# Swapping side chains on a nanobody against a Bacillota protein

The target is a ribosomal protein eL8/eL30/eS12/Gadd45 domain-containing protein from Bacillota.

Target sequence: MNAMLNFLGLANRARKVISGEETVIKRIQRNGVELLIIAEDTSEQTKKMFIDKCSYYNVKYKVLFSKACLGNAIGKSPRSACAITDKGFAKKLLSMIEENYGGGAHE

Starting nanobody, numbered sequentially along the chain: QVQLVESGGGLVQPGGSLRLSCAASGFTFSKSIMNWYRQVPGQGLEWVTSIFDDGDTLYADSVKGRFTVSRDNPKSTVSLQMNSLKPEDTGVYYCMALPLNPDGTEHWGQGTQVTVSS

In silico complex, binder last:
């Protein structure tokens, strides 16, 4: 399986990942999210809502993986997004994404 | 066959030190994230620390400054130096390996007991 998804599972077992649309939005608003991973197959309306919140609160995000992949990585049903709440885990996951995806700037 | 064998646990007084070791075999150790977890009585598994294939480390807030994780890739071992131990550090400490290859799955050791008590 993908090393980035395995790492997300590790972060989840360290209690540094939250999911669930309402929970994630509330945490973003509290400045408690370091990186948001939004599933590629999330509806366009929901993606826009997440992206708008991330932009407003200056939260980094990536659109990557399927809802099924995100859910499986954290031992749950399909998830539209997963939020990493720890700077160290977020930095490491971003590093892995840059290595596998190539560096496109997101601002 | 993947094997992880922890050692170094024991009984120690508050303020004391212990060094845990985890000997690994059956996978490419140098291309894995190595982790320590602990099972505290009355609580679920708690992540303690991770050491990455590139040597980077992360620590739970409760252990930062007191614990140091290290790895020896030629010997396929990961160690946890635990200083300034507190009663709340009591638990069973598990080594966990997360291989970075696409087909890798997590592997767990059997655990070693750490007891911090007067």
């Amino acid at each position: 399986m993908n090393a980035m998804l395995n790492f997300l599972g590790l972060a989840n077992r360290a209690r540094k990942v939250i999911s669930g649309e309402e929970t994630v939005i509330k945490r973003i608003q509290r400045n408690g999210v370091e990186l948001l991973i939004i599933a590629e197959d999330t509806s366009e309306q929901t993606k826009k809502m997440f992206i708008d919140k991330c932009s407003y609160y200056n939260v980094k995000y990536k659109v990557l993986f399927s809802k099924a992949c995100l859910g499986n990585a954290i031992g749950k049903s399909p998830r539209s997004a997963c939020a990493i709440t720890d700077k160290g885990f977020a930095k490491k996951l971003l590093s892995m994404i840059e290595e596998n995806y190539g560096g496109g700037a997101h601002e | 066959q993947v094997q992880l064998v922890e050692s170094g646990g024991g009984l120690v007084q508050p303020g004391g030190s212990l060094r845990l070791s985890c000997a690994a075999s059956g996978f490419t150790f140098s291309k894995s994230i190595m982790n320590w977890y602990r099972q505290v009585p009355g609580q679920g598994l708690e992540w303690v620390t991770s050491i990455f294939d590139d040597g980077d480390t992360l620590y739970a807030d409760s252990v930062k400054g007191r614990f140091t994780v290290s790895r020896d890739n030629p010997k396929s071992t990961v160690s946890l130096q635990m200083n300034s131990l507190k009663p709340e550090d009591t638990g069973v400490y598990y080594c966990m390996a997360l291989p970075l290859n696409p087909d890798g799955t997590e592997h767990w050791g059997q655990g070693t007991q750490v007891t911090v008590s007067s």

All structures and binding outcomes here are computed, not measured.

## Candidate 1: Ile33→Tyr and Asp54→Tyr

The starting nanobody is our first baseline. Its Ile33, in CDR1, rests against target Phe7 and Leu10, while Asp54, in CDR2, forms a salt bridge with target Lys92.

Of the two designs, the better predicted binder is the baseline, by far. The variant has no reliable placement on the target. Crowding at 33 or lost charge at 54 could be responsible.

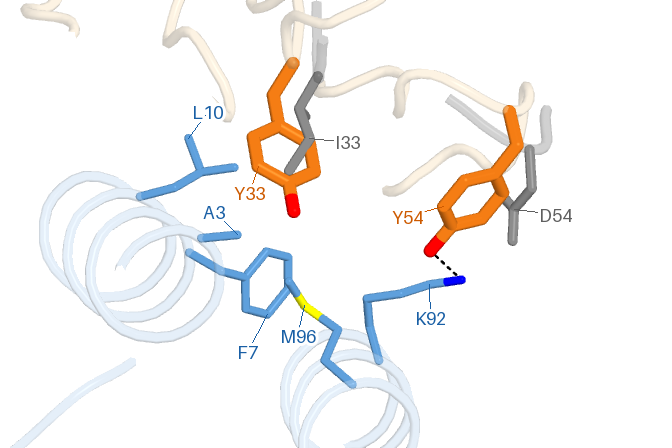
Ile33→Tyr and Asp54→Tyr near target Phe7, Leu10 and Lys92, with old side chains gray, new ones orange and target residues blue. Dashes in these pictures mark polar contacts in a single prediction; the discussion ignores those that don't recur across predictions.

## Candidate 2: Pro102→Asn

Pro102, in CDR3, shares a backbone-to-backbone hydrogen bond with target Met1.

With this swap, predicted affinity increases, giving a new baseline. Asn102 makes a backbone hydrogen bond to target Asn6. Binder Trp47 gains target Lys16, and binder Glu106 and Trp108 settle against target Arg13, though binder Tyr37 leaves target Leu10. Removing proline's rigid ring may let the loop sit more comfortably.

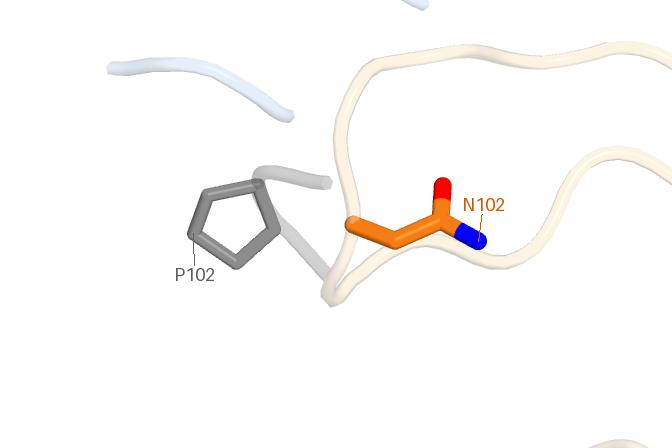
Pro102→Asn, with the old binder overlaid on the new pose and no target residue close enough to draw.

## Candidate 3: Leu58→Ser and Asp103→Leu

Leu58, in CDR2, lies against target Gly88 and Phe89. Asp103, in CDR3, grazes target Asn6.

This variant is predicted to bind more loosely, so the baseline stays. Ser58 keeps Phe89 and hydrogen-bonds to target Asp86, while Leu103 reaches target Met96. The binder shifts, trading several contacts and losing its Asp54 salt bridge to target Lys92. The shift may cost more than the new contacts return.

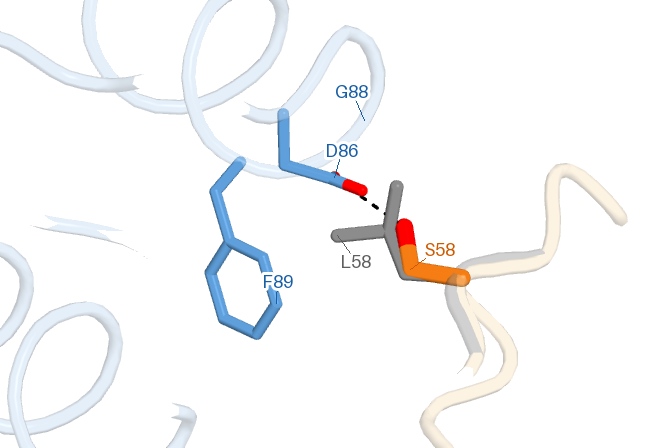
Leu58→Ser beside target Asp86, Gly88 and Phe89.

## Candidate 4: Leu98→Trp and Glu106→Arg

In CDR3, Leu98 touches target Asn6, and Glu106 lies along target Arg13 in a salt bridge.

The modelled interaction suffers badly, and both swaps are dropped. No dependable binding pose emerges. Arg106 would face another positive charge, and tryptophan may be too large for position 98, but the two effects cannot be separated.

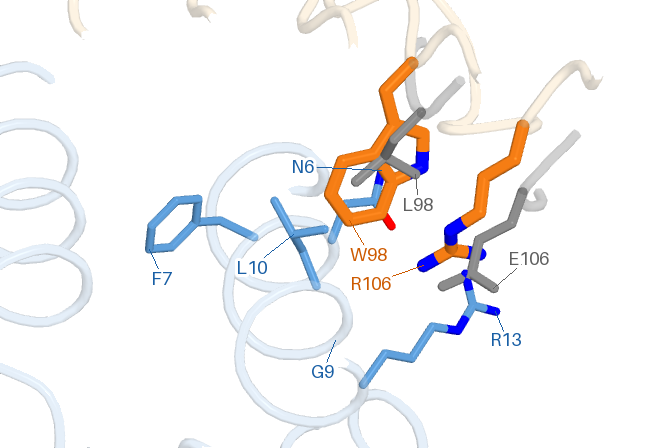
Leu98→Trp and Glu106→Arg near target Asn6, Phe7, Leu10 and Arg13.

## Candidate 5: Phe52→Tyr

Phe52, in CDR2, presses against target Phe7 and Lys92.

Between baseline and variant, the prediction strongly favors the baseline. The variant docks differently, with Tyr52 touching target Ile51 and hydrogen-bonding to target Asp52. Only a hydroxyl has been added, which suggests that the original site lacks the room or a polar partner for it.

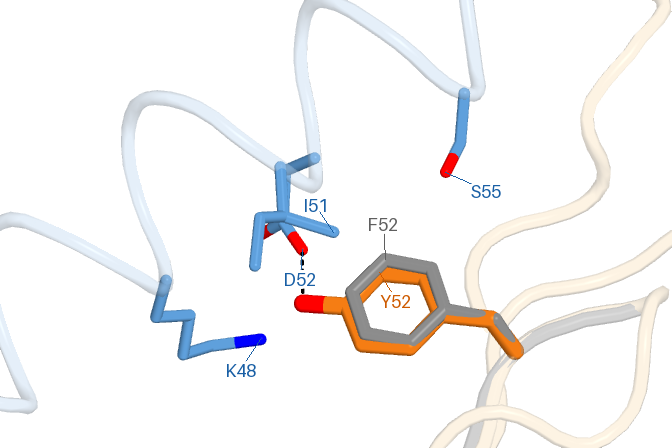
Phe52→Tyr with target Lys48, Ile51, Asp52 and Ser55.

## Candidate 6: Asp56→Thr

Asp56, in CDR2, forms a salt bridge with target Lys92.

As a result of the swap, computed affinity rises, and Thr56 joins the baseline. It has no lasting target contact itself. Binder Asp53 takes over Lys92 from Asp54 and Asp56, while binder Ile33 and Phe52 gain target Phe7 and Phe89, respectively. Some packing on target Lys16 and Arg13 is lost. Thinning the acidic cluster may help the binder settle against the target's aromatic rings.

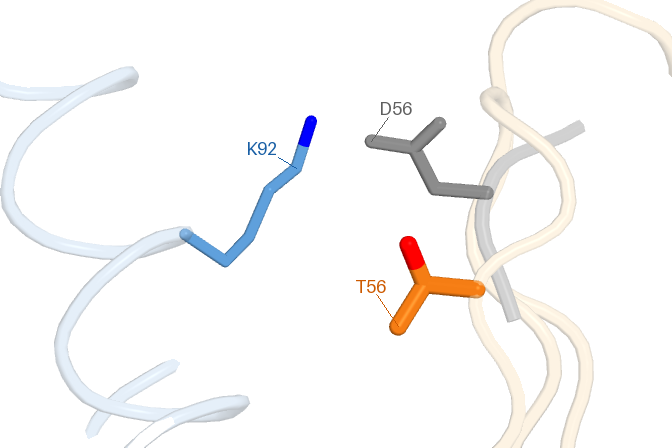
Asp56→Thr beside target Lys92.

## Candidate 7: Asp103→Met

Binder Asp103 now makes a backbone hydrogen bond to target Asn6.

With methionine here, the nanobody is expected to bind much more loosely, and the swap is discarded. Met103 only brushes target Ala3, Asn6 and Phe7, and binder Leu98 also loses Asn6. A side chain can influence where its backbone sits, so methionine may draw the loop away from this helix.

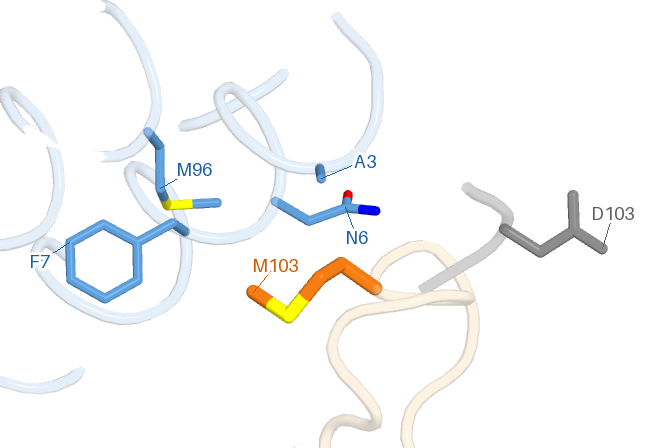
Asp103→Met near target Ala3, Asn6, Phe7 and Met96.

## Candidate 8: Phe52→Leu and Gly104→Ala

Binder Phe52 contacts target Phe7, Phe89 and Lys92. Gly104, in CDR3, makes a backbone hydrogen bond to target Asn6.

The predicted interaction is essentially unaffected, and the baseline stands. Ala104 preserves the hydrogen bond, Leu52 retains only Lys92, and binder Tyr37 loses target Arg13. The contacts do not explain why these losses cost so little.

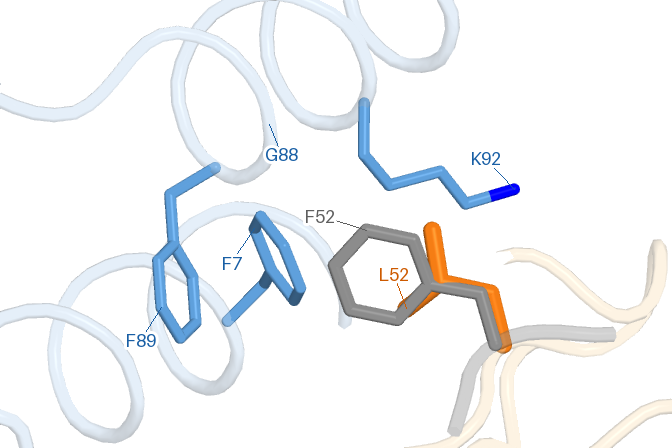
Phe52→Leu among target Phe7, Gly88, Phe89 and Lys92.

## Candidate 9: Leu100→Arg

Leu100, in CDR3, sits just within reach of target Lys92 and Met96.

Of the two, the baseline is by far the better computed binder. The variant cannot be placed with confidence. A plausible reason is that arginine brings positive charge close to Lys92, which the binder otherwise meets with an aspartate and nonpolar side chains.

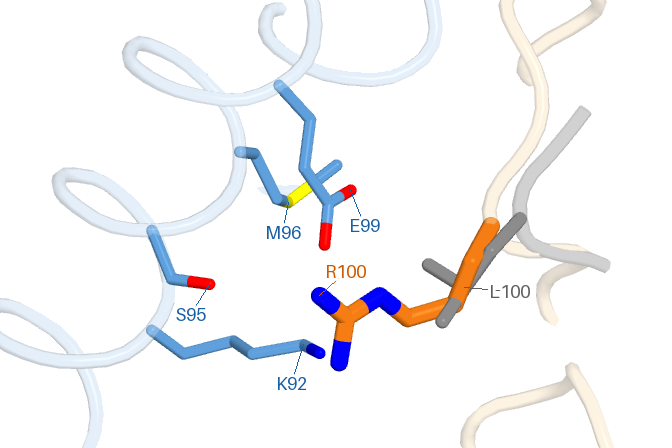
Leu100→Arg near target Lys92, Ser95, Met96 and Glu99.

## Candidate 10: Asn101→Thr and Asn102→Ile

Neither CDR3 asparagine has a persistent target contact in the current baseline.

After both swaps, predicted affinity holds, and neither is kept. Thr101 skims target Ala3, Ile102 skims target Met1, Asn2 and Ala3, and binder Phe52 gains target Gly88. This stretch of loop seems to lie at the rim, where side chains matter less.

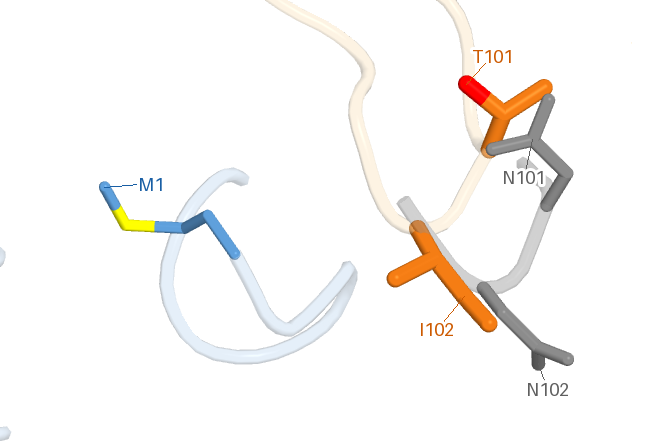
Asn101→Thr and Asn102→Ile beside target Met1.

## Candidate 11: Leu58→Thr and Leu98→Phe

Binder Leu58 rests on target Gly88 and Phe89, and binder Leu98 on target Asn6 and Phe7.

This variant is predicted to bind more tightly and becomes the baseline. Thr58 keeps Phe89 and hydrogen-bonds to target Asp86, while Phe98 adds target Leu10 to its contacts. Among other changes, binder Asp54 gains a salt bridge to target Lys91. Threonine plausibly suits a partly polar edge, and phenylalanine a broad hydrophobic patch, but neither can take sole credit.

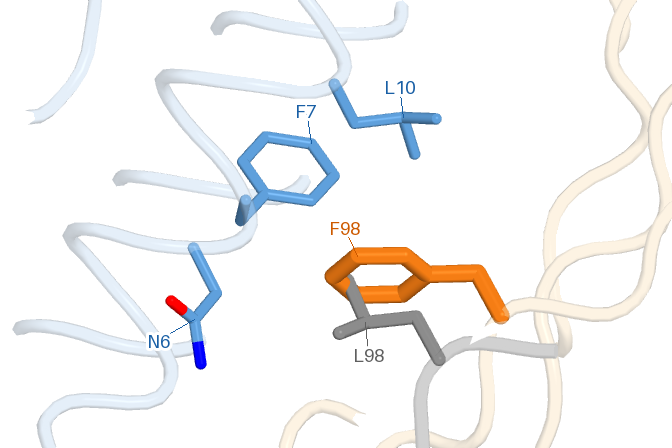
Leu98→Phe beside target Asn6, Phe7 and Leu10.

## Candidate 12: Ile33→Met and Asn102→Leu

Binder Ile33 sits against target Phe7 and Leu10, while binder Asn102 grazes target Ala3.

The modelled interaction is about the same, so the baseline remains. Met33 trades Leu10 for target Phe89, binder Met96 picks up Leu10, and Leu102 still only brushes Ala3. The hydrophobic patch appears to be covered comparably either way.

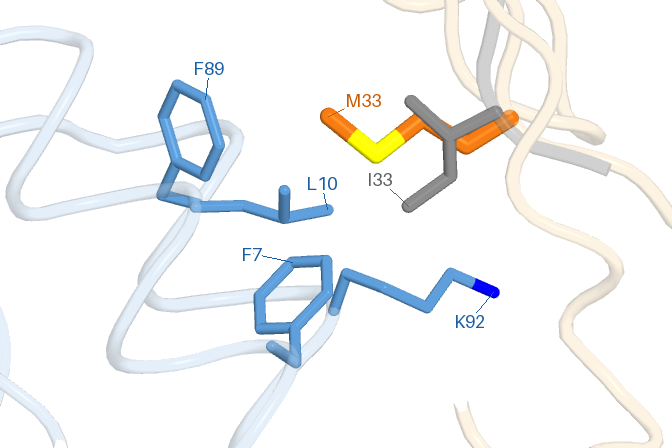
Ile33→Met among target Phe7, Leu10, Phe89 and Lys92.

## Candidate 13: Pro99→Leu and Asp103→Tyr

At this stage, neither CDR3 residue touches the target consistently.

Of the two designs, the better predicted binder is the variant, and both swaps carry forward. Leu99 still makes no regular contact, while Tyr103 forms a backbone hydrogen bond to target Asn6. The gain may come from loop shape rather than side-chain packing, and either swap could be behind it.

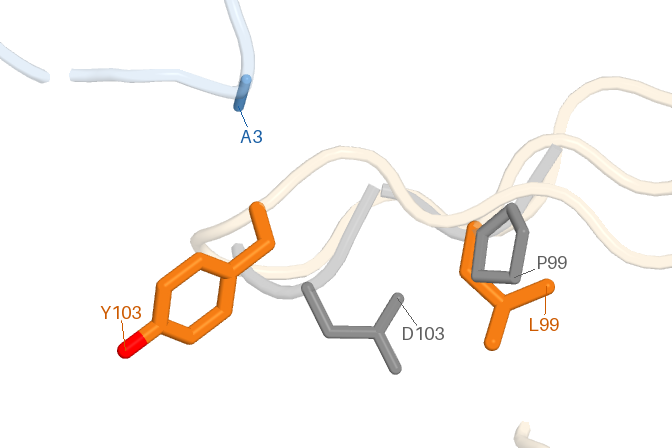
Pro99→Leu and Asp103→Tyr with target Ala3.

## Candidate 14: Glu106→Met

Binder Glu106 forms a salt bridge with target Arg13.

With the swap, computed affinity holds, and the baseline keeps glutamate. Met106 lies against target Leu10 and Arg13, which also gain contacts from binder Met96 and Tyr37, respectively. Extra packing may make up for the lost charge pair.

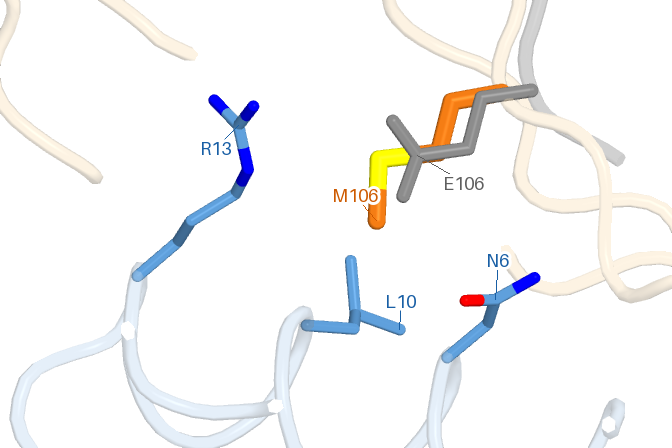
Glu106→Met beside target Asn6, Leu10 and Arg13.

## Candidate 15: Phe52→Tyr and Tyr103→Pro

Binder Phe52 nestles among target Phe7, Gly88, Phe89 and Lys92. Binder Tyr103 has its backbone hydrogen bond to target Asn6.

This pair is expected to make binding much looser, and it is set aside. The variant finds no convincing pose. Tyr52 was already costly alone, and proline, which restricts the backbone and lacks an amide hydrogen, may add to the damage.

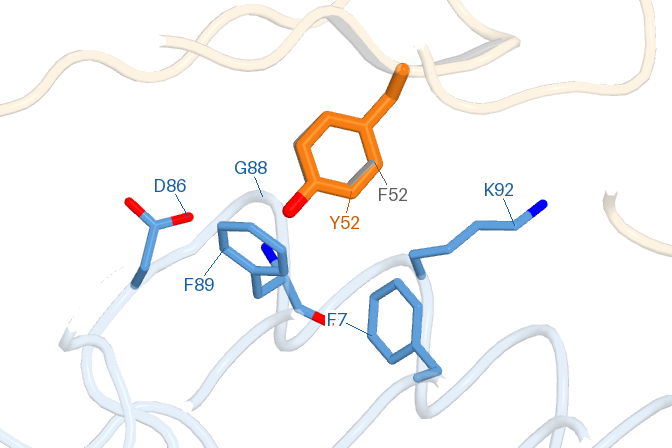
Phe52→Tyr near target Phe7, Asp86, Gly88, Phe89 and Lys92.

## Candidate 16: Leu100→Ile and Asn102→Gln

Binder Leu100 now leans on target Lys92, and binder Asn102 skims target Met1, Asn2 and Ala3.

The predicted interaction is practically unchanged, and the baseline stays. Ile100 keeps Lys92, while Gln102 lightly touches Asn2 and Ala3. Both swaps preserve side-chain character, which probably explains the tie.

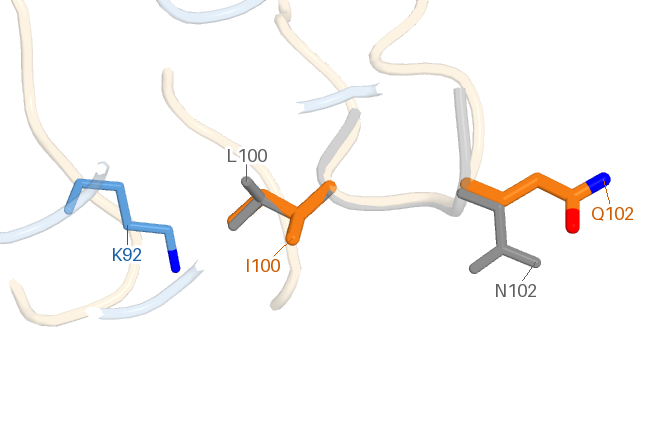
Leu100→Ile and Asn102→Gln with target Lys92.

## Candidate 17: Phe52→Trp

Binder Phe52 spans target Phe7 on one helix and Gly88, Phe89 and Lys92 on another.

Between the two, the baseline is the much stronger predicted binder and is retained. Trp52 keeps only Gly88 and Phe89. Binder Trp47 gains target Arg13, but binder Asp54 loses target Lys91, and binder Thr58 loses target Asp86 and Phe89. The larger ring likely wedges CDR2 away from the surface.

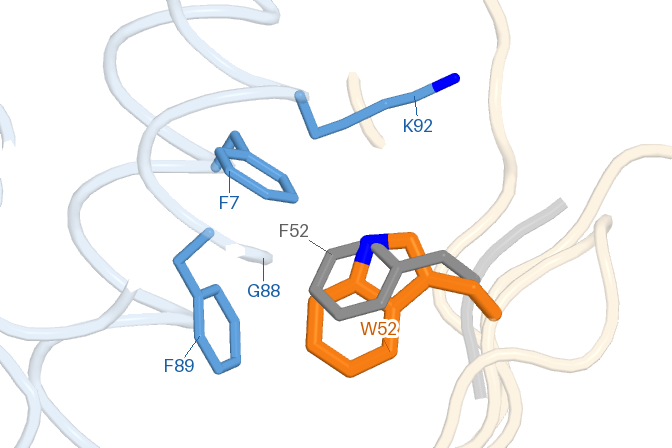
Phe52→Trp among target Phe7, Gly88, Phe89 and Lys92.

## Candidate 18: Thr58→Asn

Binder Thr58 hydrogen-bonds to target Asp86 and touches target Phe89.

Following the swap, modelled affinity holds, leaving the baseline in place. Asn58 reproduces both contacts, suggesting that either small polar side chain can serve. Binder Asn102 gains a backbone hydrogen bond with target Ala3, while binder Asp54 loses its bridge to target Lys91.

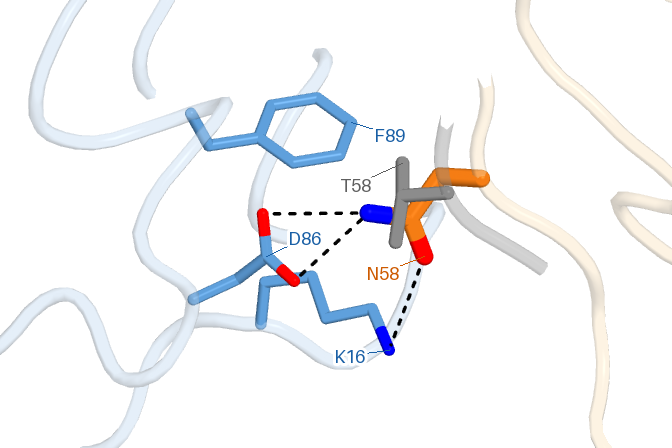
Thr58→Asn beside target Lys16, Asp86 and Phe89.

## What this target wants from a binder

The best design overall is candidate 13, carrying Asp56→Thr, Leu58→Thr, Leu98→Phe, Pro99→Leu, Pro102→Asn and Asp103→Tyr. It is predicted to bind far better than the starting nanobody, with a confidently modelled interface.

Final sequence: QVQLVESGGGLVQPGGSLRLSCAASGFTFSKSIMNWYRQVPGQGLEWVTSIFDDGTTTYADSVKGRFTVSRDNPKSTVSLQMNSLKPEDTGVYYCMAFLLNNYGTEHWGQGTQVTVSS

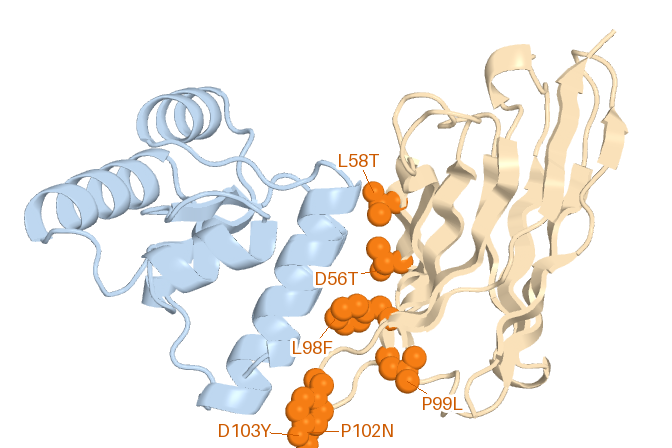
The whole final complex, with the target pale blue, the binder pale orange and side chains that differ from the start as orange spheres.

The predictions favor hydrophobic cover for target Phe7, Leu10 and Phe89, supplied by binder Ile33, Phe52 and Phe98. Framework Trp47 extends the interface to target Ala14 and Lys16, and leucine or isoleucine at binder position 100 rests against target Lys92.

Around that core, they favor complementary polar groups. Binder Asp53 and Asp54 pair with target Lys92 and Lys91, and threonine or asparagine at 58 hydrogen-bonds to target Asp86. Target Arg13 accepts either glutamate's charge or methionine's packing from binder position 106. In CDR3, shape seems important: both candidates that remove a proline improve, and both gain a backbone hydrogen bond to target Asn6. Positions 101 and 102 accept several side chains.

The predictions argue most clearly against tyrosine or tryptophan at binder position 52, arginine at 100 and methionine at 103. Tyr33 with Tyr54, Trp98 with Arg106, and, less severely, Ser58 with Leu103 are also disfavored, though only tested as pairs.